Client: The target is a DUF1508 domain-containing protein from Nitrospirota: MTQSVTYKGYTIQPAPRHLVDTGQWELNVFISWITEDGEDSRHFVKTGRYATEEEATAQCIVYGRQIVDGQVPGSSVG

The starting antibody Fv, with VH and VL each numbered sequentially: VH: EVQLVESGGGLIQPGGSLRLSCVVSGFTRKGYDMSWIRQAPGKGLEWVSVISSRDIKEYADSVKGRFTISRDSSQNTLYLQMNSLRAEDTAVYYCARDEKDYDAWGQGTLVTVSS VL: DIQMTQSPSPLSASVGDRVTITCQASQDIFIFVNWYQQKPGKAPKLLIHDANKLQAGVPSRFSGSGSGTDFTFTISSLQPEDIATYYCQQDLNDIVTFGGGTKVEIK

Modelled complex:
Amino acid sequence: MTQSVTYKGYTIQPAPRHLVDTGQWELNVFISWITEDGEDSRHFVKTGRYATEEEATAQCIVYGRQIVDGQVPGSSVG
Amino acid sequence: EVQLVESGGGLIQPGGSLRLSCVVSGFTRKGYDMSWIRQAPGKGLEWVSVISSRDIKEYADSVKGRFTISRDSSQNTLYLQMNSLRAEDTAVYYCARDEKDYDAWGQGTLVTVSS
Amino acid sequence: DIQMTQSPSPLSASVGDRVTITCQASQDIFIFVNWYQQKPGKAPKLLIHDANKLQAGVPSRFSGSGSGTDFTFTISSLQPEDIATYYCQQDLNDIVTFGGGTKVEIK
Repeated sequence: MTQSVTYKGYTIQPAPRHLVDTGQWELNVFISWITEDGEDSRHFVKTGRYATEEEATAQCIVYGRQIVDGQVPGSSVG
Repeated sequence: EVQLVESGGGLIQPGGSLRLSCVVSGFTRKGYDMSWIRQAPGKGLEWVSVISSRDIKEYADSVKGRFTISRDSSQNTLYLQMNSLRAEDTAVYYCARDEKDYDAWGQGTLVTVSS
Repeated sequence: DIQMTQSPSPLSASVGDRVTITCQASQDIFIFVNWYQQKPGKAPKLLIHDANKLQAGVPSRFSGSGSGTDFTFTISSLQPEDIATYYCQQDLNDIVTFGGGTKVEIK
């Protein structure tokens, strides 16, 4: 697990996944936020190929921010 | 087009209080963060505070406990309540919208803290 | 807090010169740096976001690069209207910090 970041009251946790067969990295992102009833969380995956973990981590954060901003059709948070 | 207009600046003695306002006009379709950023005369930009679309607030250490950010229920007016003012708080105070980054800024309002 | 160290400051250059401003973060901020232009008496204007993405309407002579801790802002051919102070700014998290600024002057 890499470092989480905060964005507009959400916590974005990048979790880039190493693909054994290609040696490349795929985006896994967890986004959490606080509600009246405690903490809610959602998991998002985006296909893509990145050469390094650092590159994939940055793109996880970009993707998570896009989801929070409502810029990813079909993917949302509360 | 988005316009931001700050007001409420002025001359105040150390220990005094001021309330800054920022009126936001123009079309918006989603929640976004609003921030206060200040600039002392002849100096650089210093972030002061942010309020998120979910009413989560953060402050720079230099103002924590003294300044309070808020906004109305329509999110069309942003406020900064400044208490226990110090000479080092002298600055032009800008409000800025964070839709993507600070892509819209007001003209600024001058706060001068001097005896 | 993430410190942003900006250099040079100030900078004098001639019209047509390539101008380079650097910014160094005190920790890895990936690509999350923005660049602003501020002319005297005016509010800052966002030029570049996420290290290298030019804002709409910004002339192509402006560019940005870098990742991790080291970032560069470039004006490929300085114009008289580019006299301003330029700031880098990180927003990896909700707590924001700016570089100290670089005043660009025509000599």

Where do they meet?

Consultant: VH sits over the target's Lys8–Gly9 loop and Tyr10. VL covers the strand at Val5 and Thr6 and a helix face from Glu54 to Arg65. All structures and effects here are computed predictions, with no binding measurements behind them. Below, binder residues carry VH or VL, and unlabelled residues are the target's. Each mutant is compared with its parent, the best design so far.

Client: What about VL leucine 92 to tyrosine, asparagine 93 to threonine and aspartate 94 to arginine?

Consultant: The first two rest on Val5, and together the three hydrogen-bond to Thr6, Lys8 and Arg65. Replacing them brings a large predicted loss. No reliable pose emerges, perhaps because arginine cannot accept hydrogen bonds as aspartate does, though any of the three could be responsible.

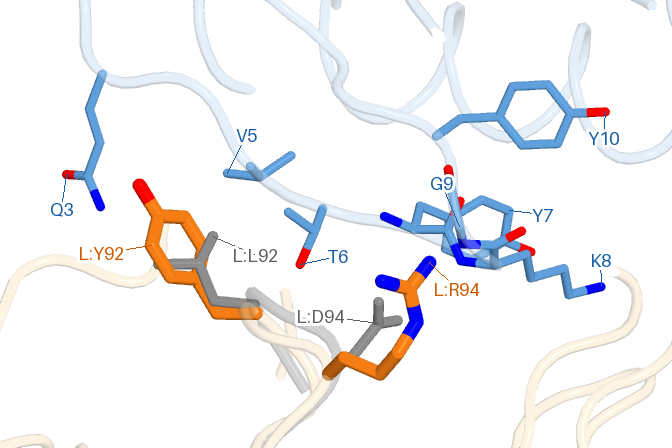
VL aspartate 94 to arginine and leucine 92 to tyrosine, overlaid on the parent's pose near Val5 to Tyr10, with old side chains gray, new ones orange and target residues blue. Here and below, any dashes link polar atoms that lie close in one sampled model; the text follows the consensus of the predictions, so the two can differ.

Client: And VL aspartate 28 to lysine with aspartate 94 to glutamate?

Consultant: VL Asp28 lies near the like-charged Glu54, while VL Asp94 holds Thr6 and the Lys8 backbone. This is a predicted gain and becomes the parent. VL Lys28 now lies against Glu54, and VL Glu94 reaches the backbones of Tyr7 and Lys8. Relief of charge repulsion is a plausible cause.

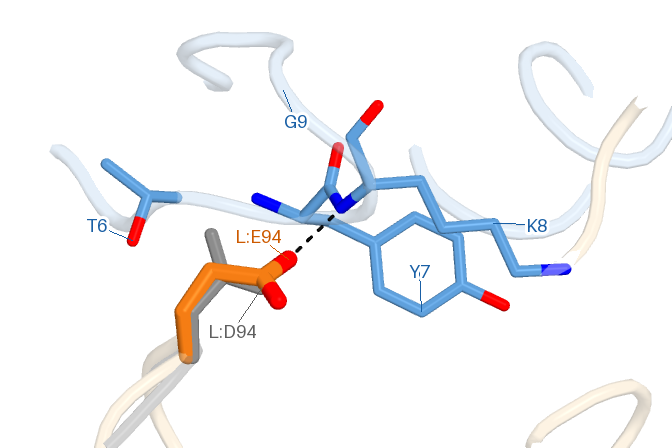
VL aspartate 94 to glutamate, beside Thr6 to Gly9.

Client: Suppose VH aspartate 33 goes to histidine, and VL glutamate 94 back to aspartate?

Consultant: VH Asp33 leans on Lys8, and VL Glu94 lies along Thr6 to Lys8. The pair gives a predicted gain, and both are carried forward. VH His33 keeps the Lys8 contact. VL Asp94 pairs backbone to backbone with Thr6 and hydrogen-bonds to the main chain of Lys8 and Gly9. The shorter acid may fit this turn better, though the histidine could also contribute.

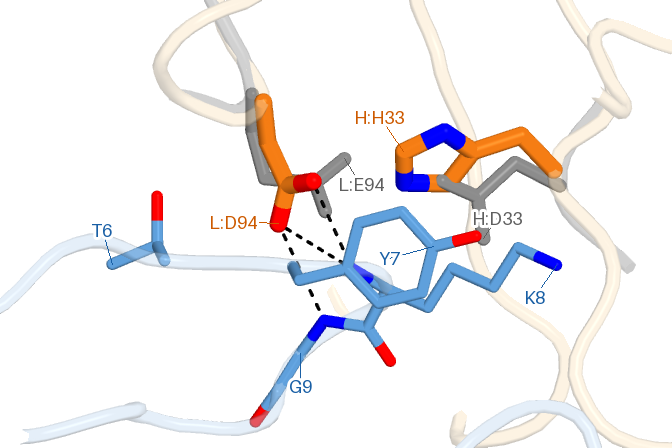
VL glutamate 94 to aspartate and VH aspartate 33 to histidine, with Thr6 to Gly9.

Client: How about VH arginine 54 to tryptophan, with VL lysine 28 to arginine and isoleucine 31 to lysine?

Consultant: VH Arg54 lies against Tyr10 and Trp33 and hydrogen-bonds to the Ile34 and Gly78 backbones. VL Lys28 meets Glu54, and VL Ile31 grazes the helix. The predicted loss is large, with no dependable pose. Tryptophan probably cannot reproduce arginine's reach and hydrogen bonding.

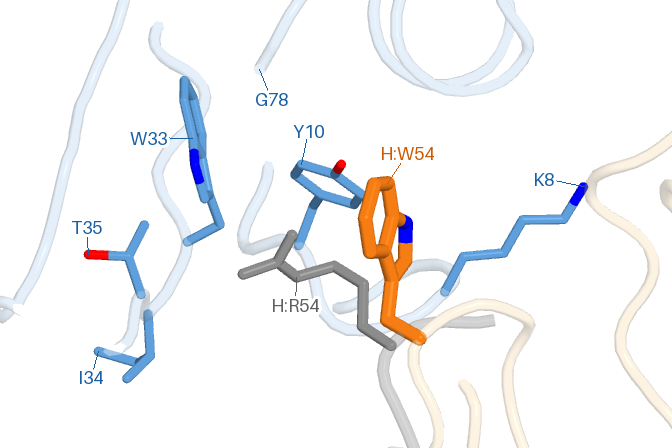
VH arginine 54 to tryptophan, near Tyr10, Trp33, Ile34 and Gly78.

Client: What of VH aspartate 101 to glycine, plus VL phenylalanine 32 to proline and leucine 92 to tryptophan?

Consultant: VH Asp101 hydrogen-bonds to Gln71, VL Phe32 covers Ala58, Ile61, Val62 and Arg65, and VL Leu92 touches Val5 and Arg65. A large predicted loss follows. VL Trp92 reaches Ile61, but the glycine loses Gln71, the proline only brushes Val62, and VL Asp94 lets go of its backbone bonds to Thr6. Uncovering the hydrophobic helix face is probably costly.

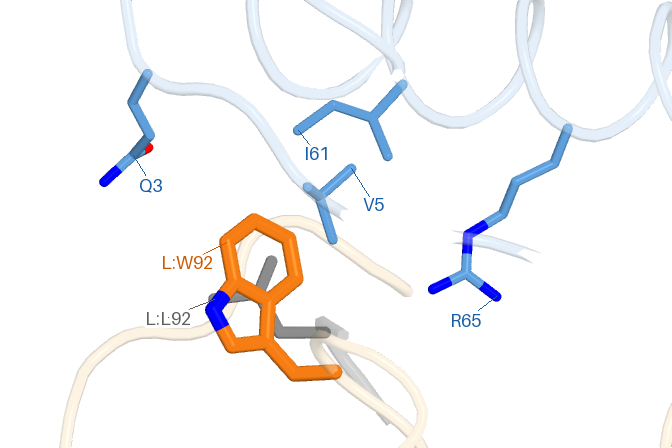
VL leucine 92 to tryptophan, among Val5, Ile61 and Arg65.

Client: And VH arginine 29 to asparagine, with VL lysine 28 to arginine and leucine 92 to aspartate?

Consultant: VH Arg29 skims Gln71, VL Lys28 meets Glu54, and VL Leu92 sits on Val5. The mutant shows a large predicted loss and finds no convincing pose. Putting a charge against nonpolar Val5 is one likely penalty.

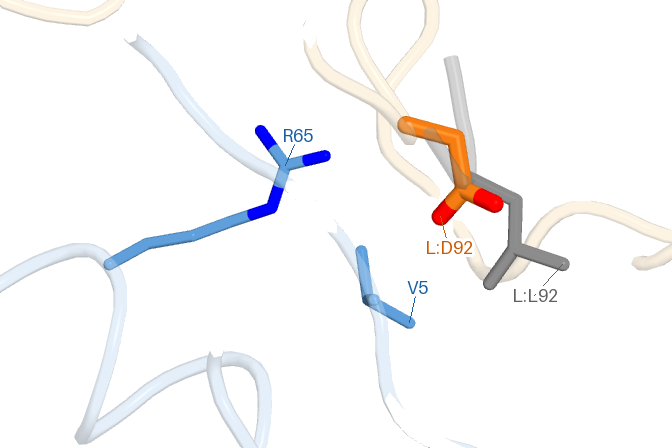
VL leucine 92 to aspartate, with Val5 and Arg65.

Client: What happens with VH histidine 33 to tryptophan and VL aspartate 91 to tryptophan?

Consultant: VH His33 touches Lys8, and the VL Asp91 backbone bonds to Arg65. Together they produce a large predicted loss. Both new rings reach Tyr7, but VH Arg54 leaves Trp33 and VL Lys28 leaves Glu54. The added bulk may shift the whole Fv.

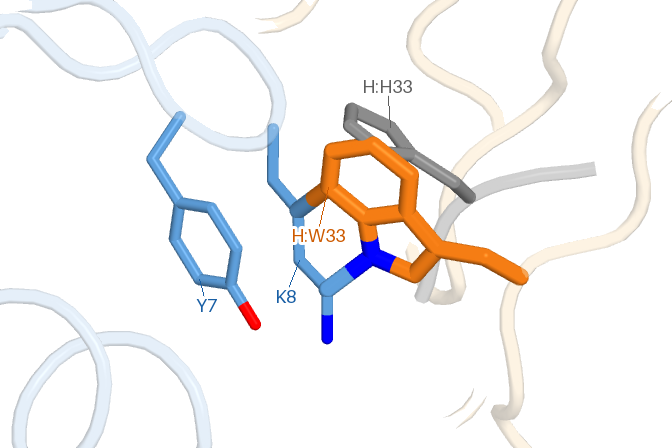
VH histidine 33 to tryptophan, beside Tyr7 and Lys8.

Client: And VH lysine 30 to proline with tyrosine 32 to glutamine?

Consultant: VH Lys30 has no lasting contact, and VH Tyr32 only grazes Lys8. The prediction is essentially unchanged, so the parent stays. Neither new residue engages the target, and although nearby hydrogen bonds rearrange, these side chains appear peripheral.

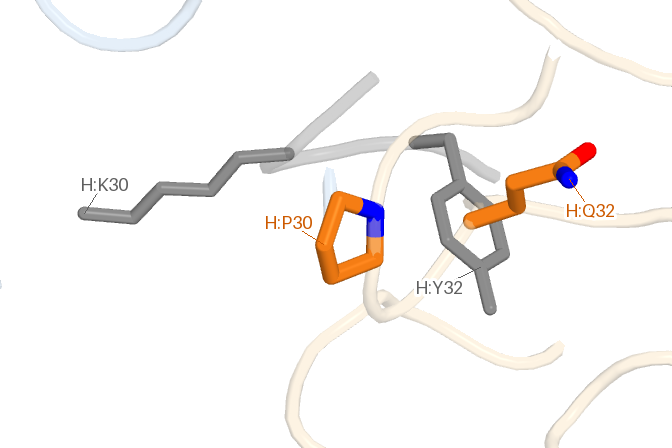
VH lysine 30 to proline and tyrosine 32 to glutamine, with the parent overlaid on the mutant's pose and no target residue near enough to draw.

Client: What about VH tyrosine 32 to serine, with VL phenylalanine 32 to tyrosine and aspartate 91 to isoleucine?

Consultant: These residues respectively brush Lys8, cover the helix and bond to Arg65. Here there is a predicted loss. VL Tyr32 hydrogen-bonds to the Val62 backbone but no longer packs against Ala58 or Val62, and VL Ile91 keeps the backbone bond to Arg65. The hydroxyl may displace the ring, or the missing acid near Arg65 may matter.

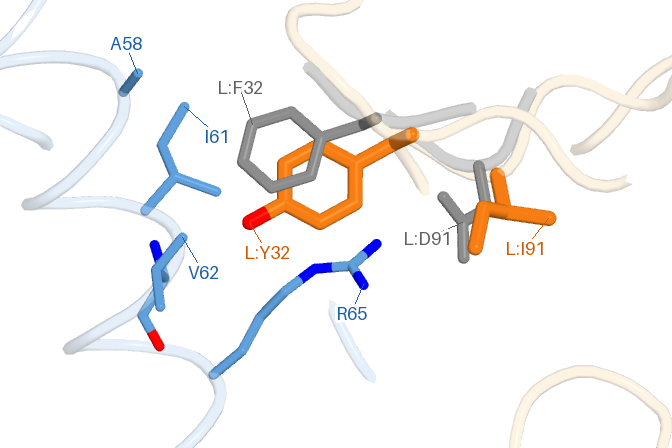
VL phenylalanine 32 to tyrosine and aspartate 91 to isoleucine, against Ala58, Ile61, Val62 and Arg65.

Client: And VH arginine 29 to lysine and glutamate 99 to tyrosine, plus VL isoleucine 31 to threonine?

Consultant: All three make only glancing contact, with Gln71, Lys8 and the helix respectively. The result is a large predicted loss, without a trustworthy pose. Such light contacts do not explain it.

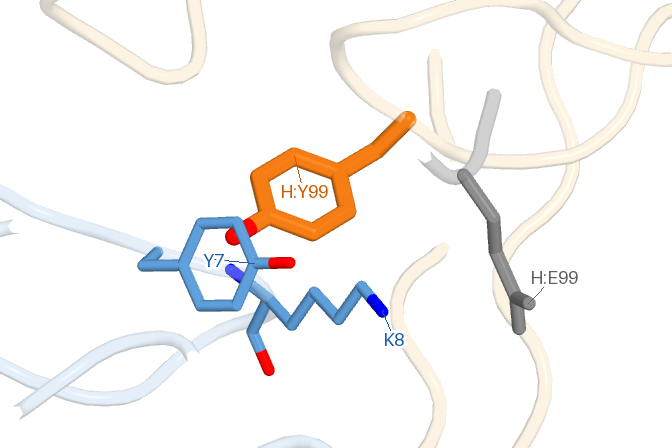
VH glutamate 99 to tyrosine, overlaid on the parent's pose by Tyr7 and Lys8.

Client: How do VH tyrosine 32 to glutamine and aspartate 98 to lysine fare with VL aspartate 50 to isoleucine?

Consultant: VH Tyr32 skims Lys8, VH Asp98 has no stable contact, and VL Asp50 brushes Val62. They deliver a predicted gain, and all three join the parent. The new side chains hardly meet the target, but the VH Glu99 backbone now bonds to Lys8 and VL Asp91 forms a salt bridge with Arg65. The benefit looks indirect, perhaps from loops settling differently once the acids are gone.

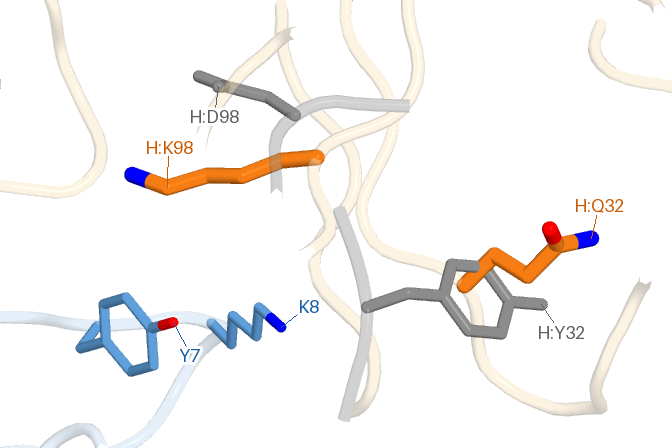
VH aspartate 98 to lysine and tyrosine 32 to glutamine, near Tyr7 and Lys8.

Client: What about VL phenylalanine 32 to serine, aspartate 91 to threonine and leucine 92 to valine?

Consultant: Between them they cover the helix, pair with Arg65 and touch Val5. The predicted loss is large, and no credible pose remains. The smaller side chains probably give up both hydrophobic cover and the salt bridge.

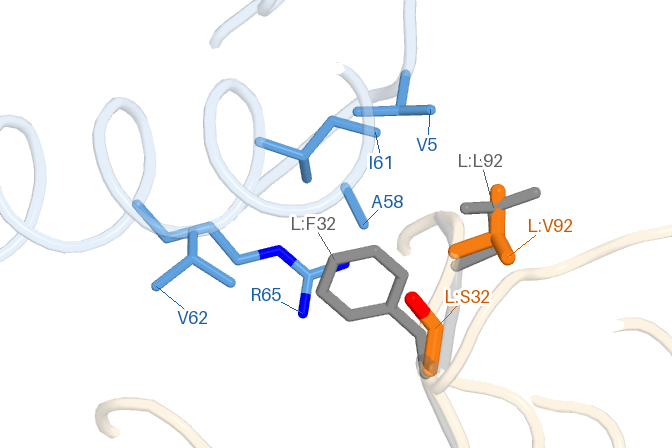
VL phenylalanine 32 to serine and leucine 92 to valine, overlaid on the parent's pose by Val5, Ile61, Val62 and Arg65.

Client: And VH serine 52 to threonine with serine 53 to alanine?

Consultant: VH Ser52 rests on Lys8, and VH Ser53 hydrogen-bonds to its backbone. There is no clear predicted change, and the parent is kept. The alanine drops that bond, while VH Thr52 and VH Arg54 pick up Gly9, possibly an even trade.

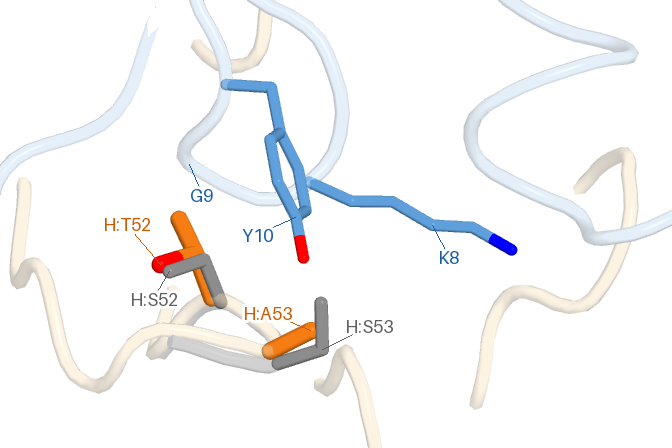
VH serine 52 to threonine and serine 53 to alanine, beside Lys8, Gly9 and Tyr10.

Client: What of VH arginine 54 to isoleucine with VL aspartate 91 to tryptophan?

Consultant: VH Arg54 spans Tyr10, Trp33, Ile34 and Gly78, and VL Asp91 pairs with Arg65. This mutant takes a large predicted loss. The isoleucine reaches only Gly9 and Tyr10, and the tryptophan trades the salt bridge for contact with Tyr7. Nonpolar packing apparently cannot replace those polar links.

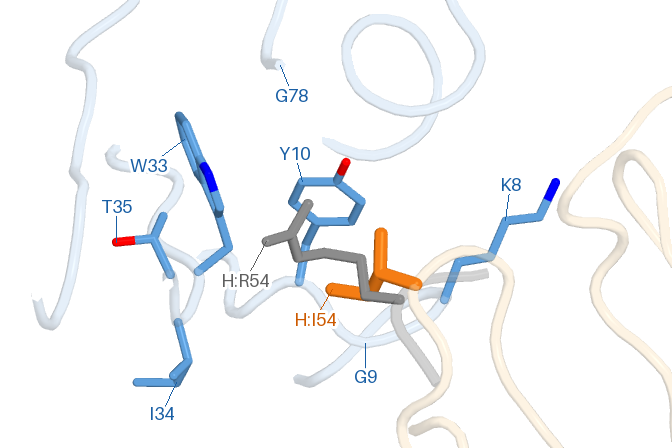
VH arginine 54 to isoleucine, with Gly9, Tyr10, Trp33, Ile34 and Gly78.

Client: And VL asparagine 93 to lysine with aspartate 94 to glutamate?

Consultant: VL Asn93 touches Val5 and bonds to the Thr6 backbone, while VL Asp94 follows Thr6 to Gly9. The outcome is a large predicted loss. The lysine merely grazes Gln3, and the glutamate loses the bonds to Thr6 and Gly9. Glutamate featured in an earlier gain, so the lysine may be the larger problem.

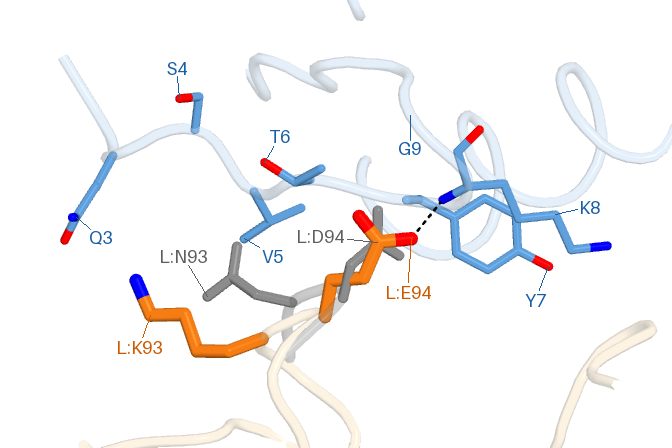
VL aspartate 94 to glutamate and asparagine 93 to lysine, along Gln3 to Gly9.

Client: How about VH arginine 54 to lysine with VL aspartate 94 to alanine?

Consultant: VH Arg54 reaches from Tyr10 to Ile34 and Gly78, and VL Asp94 grips Thr6 to Gly9. The pair incurs a large predicted loss. The lysine keeps Tyr10 and Gly78 but misses Trp33 and Ile34, and the alanine retains only a backbone bond to Thr6. Both sites probably need their full hydrogen-bonding groups.

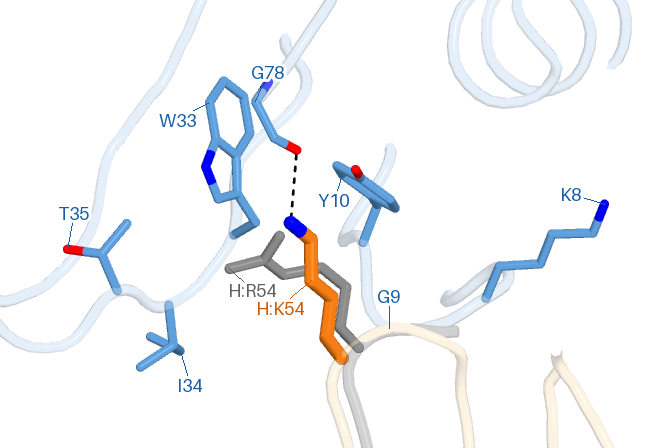
VH arginine 54 to lysine, near Tyr10, Trp33, Ile34 and Gly78.

Client: Which design comes out best?

Consultant: The one carrying VH Gln32, His33 and Lys98 with VL Lys28 and Ile50. It is a large predicted gain over the start, with a confidently modelled interface.

Its sequence is: VH: EVQLVESGGGLIQPGGSLRLSCVVSGFTRKGQHMSWIRQAPGKGLEWVSVISSRDIKEYADSVKGRFTISRDSSQNTLYLQMNSLRAEDTAVYYCARKEKDYDAWGQGTLVTVSS VL: DIQMTQSPSPLSASVGDRVTITCQASQKIFIFVNWYQQKPGKAPKLLIHIANKLQAGVPSRFSGSGSGTDFTFTISSLQPEDIATYYCQQDLNDIVTFGGGTKVEIK

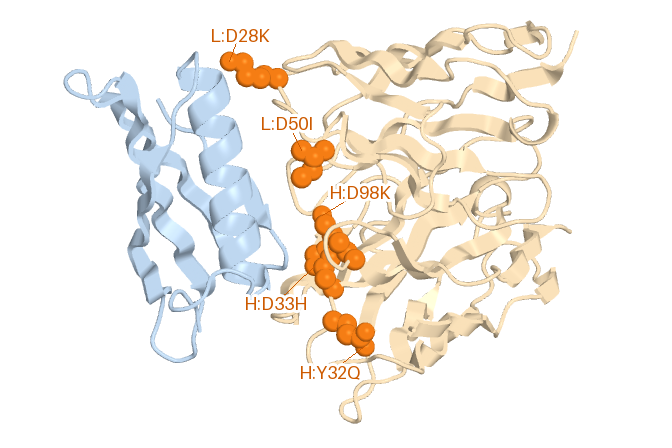
The final complex, with the target pale blue, the binder pale orange and side chains that differ from the start as orange spheres.

Client: So what does this target want?

Consultant: Substitutions came in groups, so individual roles are inferred. Along the strand and loop, the predictions favor leucine at VL 92 against Val5, asparagine at VL 93 and a short acid at VL 94 to bond with the target's backbone. On the helix, they favor phenylalanine at VL 32 beside the untested VL Phe30, aspartate at VL 91 for Arg65, and lysine rather than an acid at VL 28 near Glu54. In VH, they favor Arg54 reaching across Tyr10 and Trp33, with histidine at 33 and small residues at 52 and 53 around Lys8.

They argue against tryptophan at VH 33 or VL 91, shrinking VL Phe32, positive charge at VL 93 or 94, and replacing VH Arg54, even with lysine.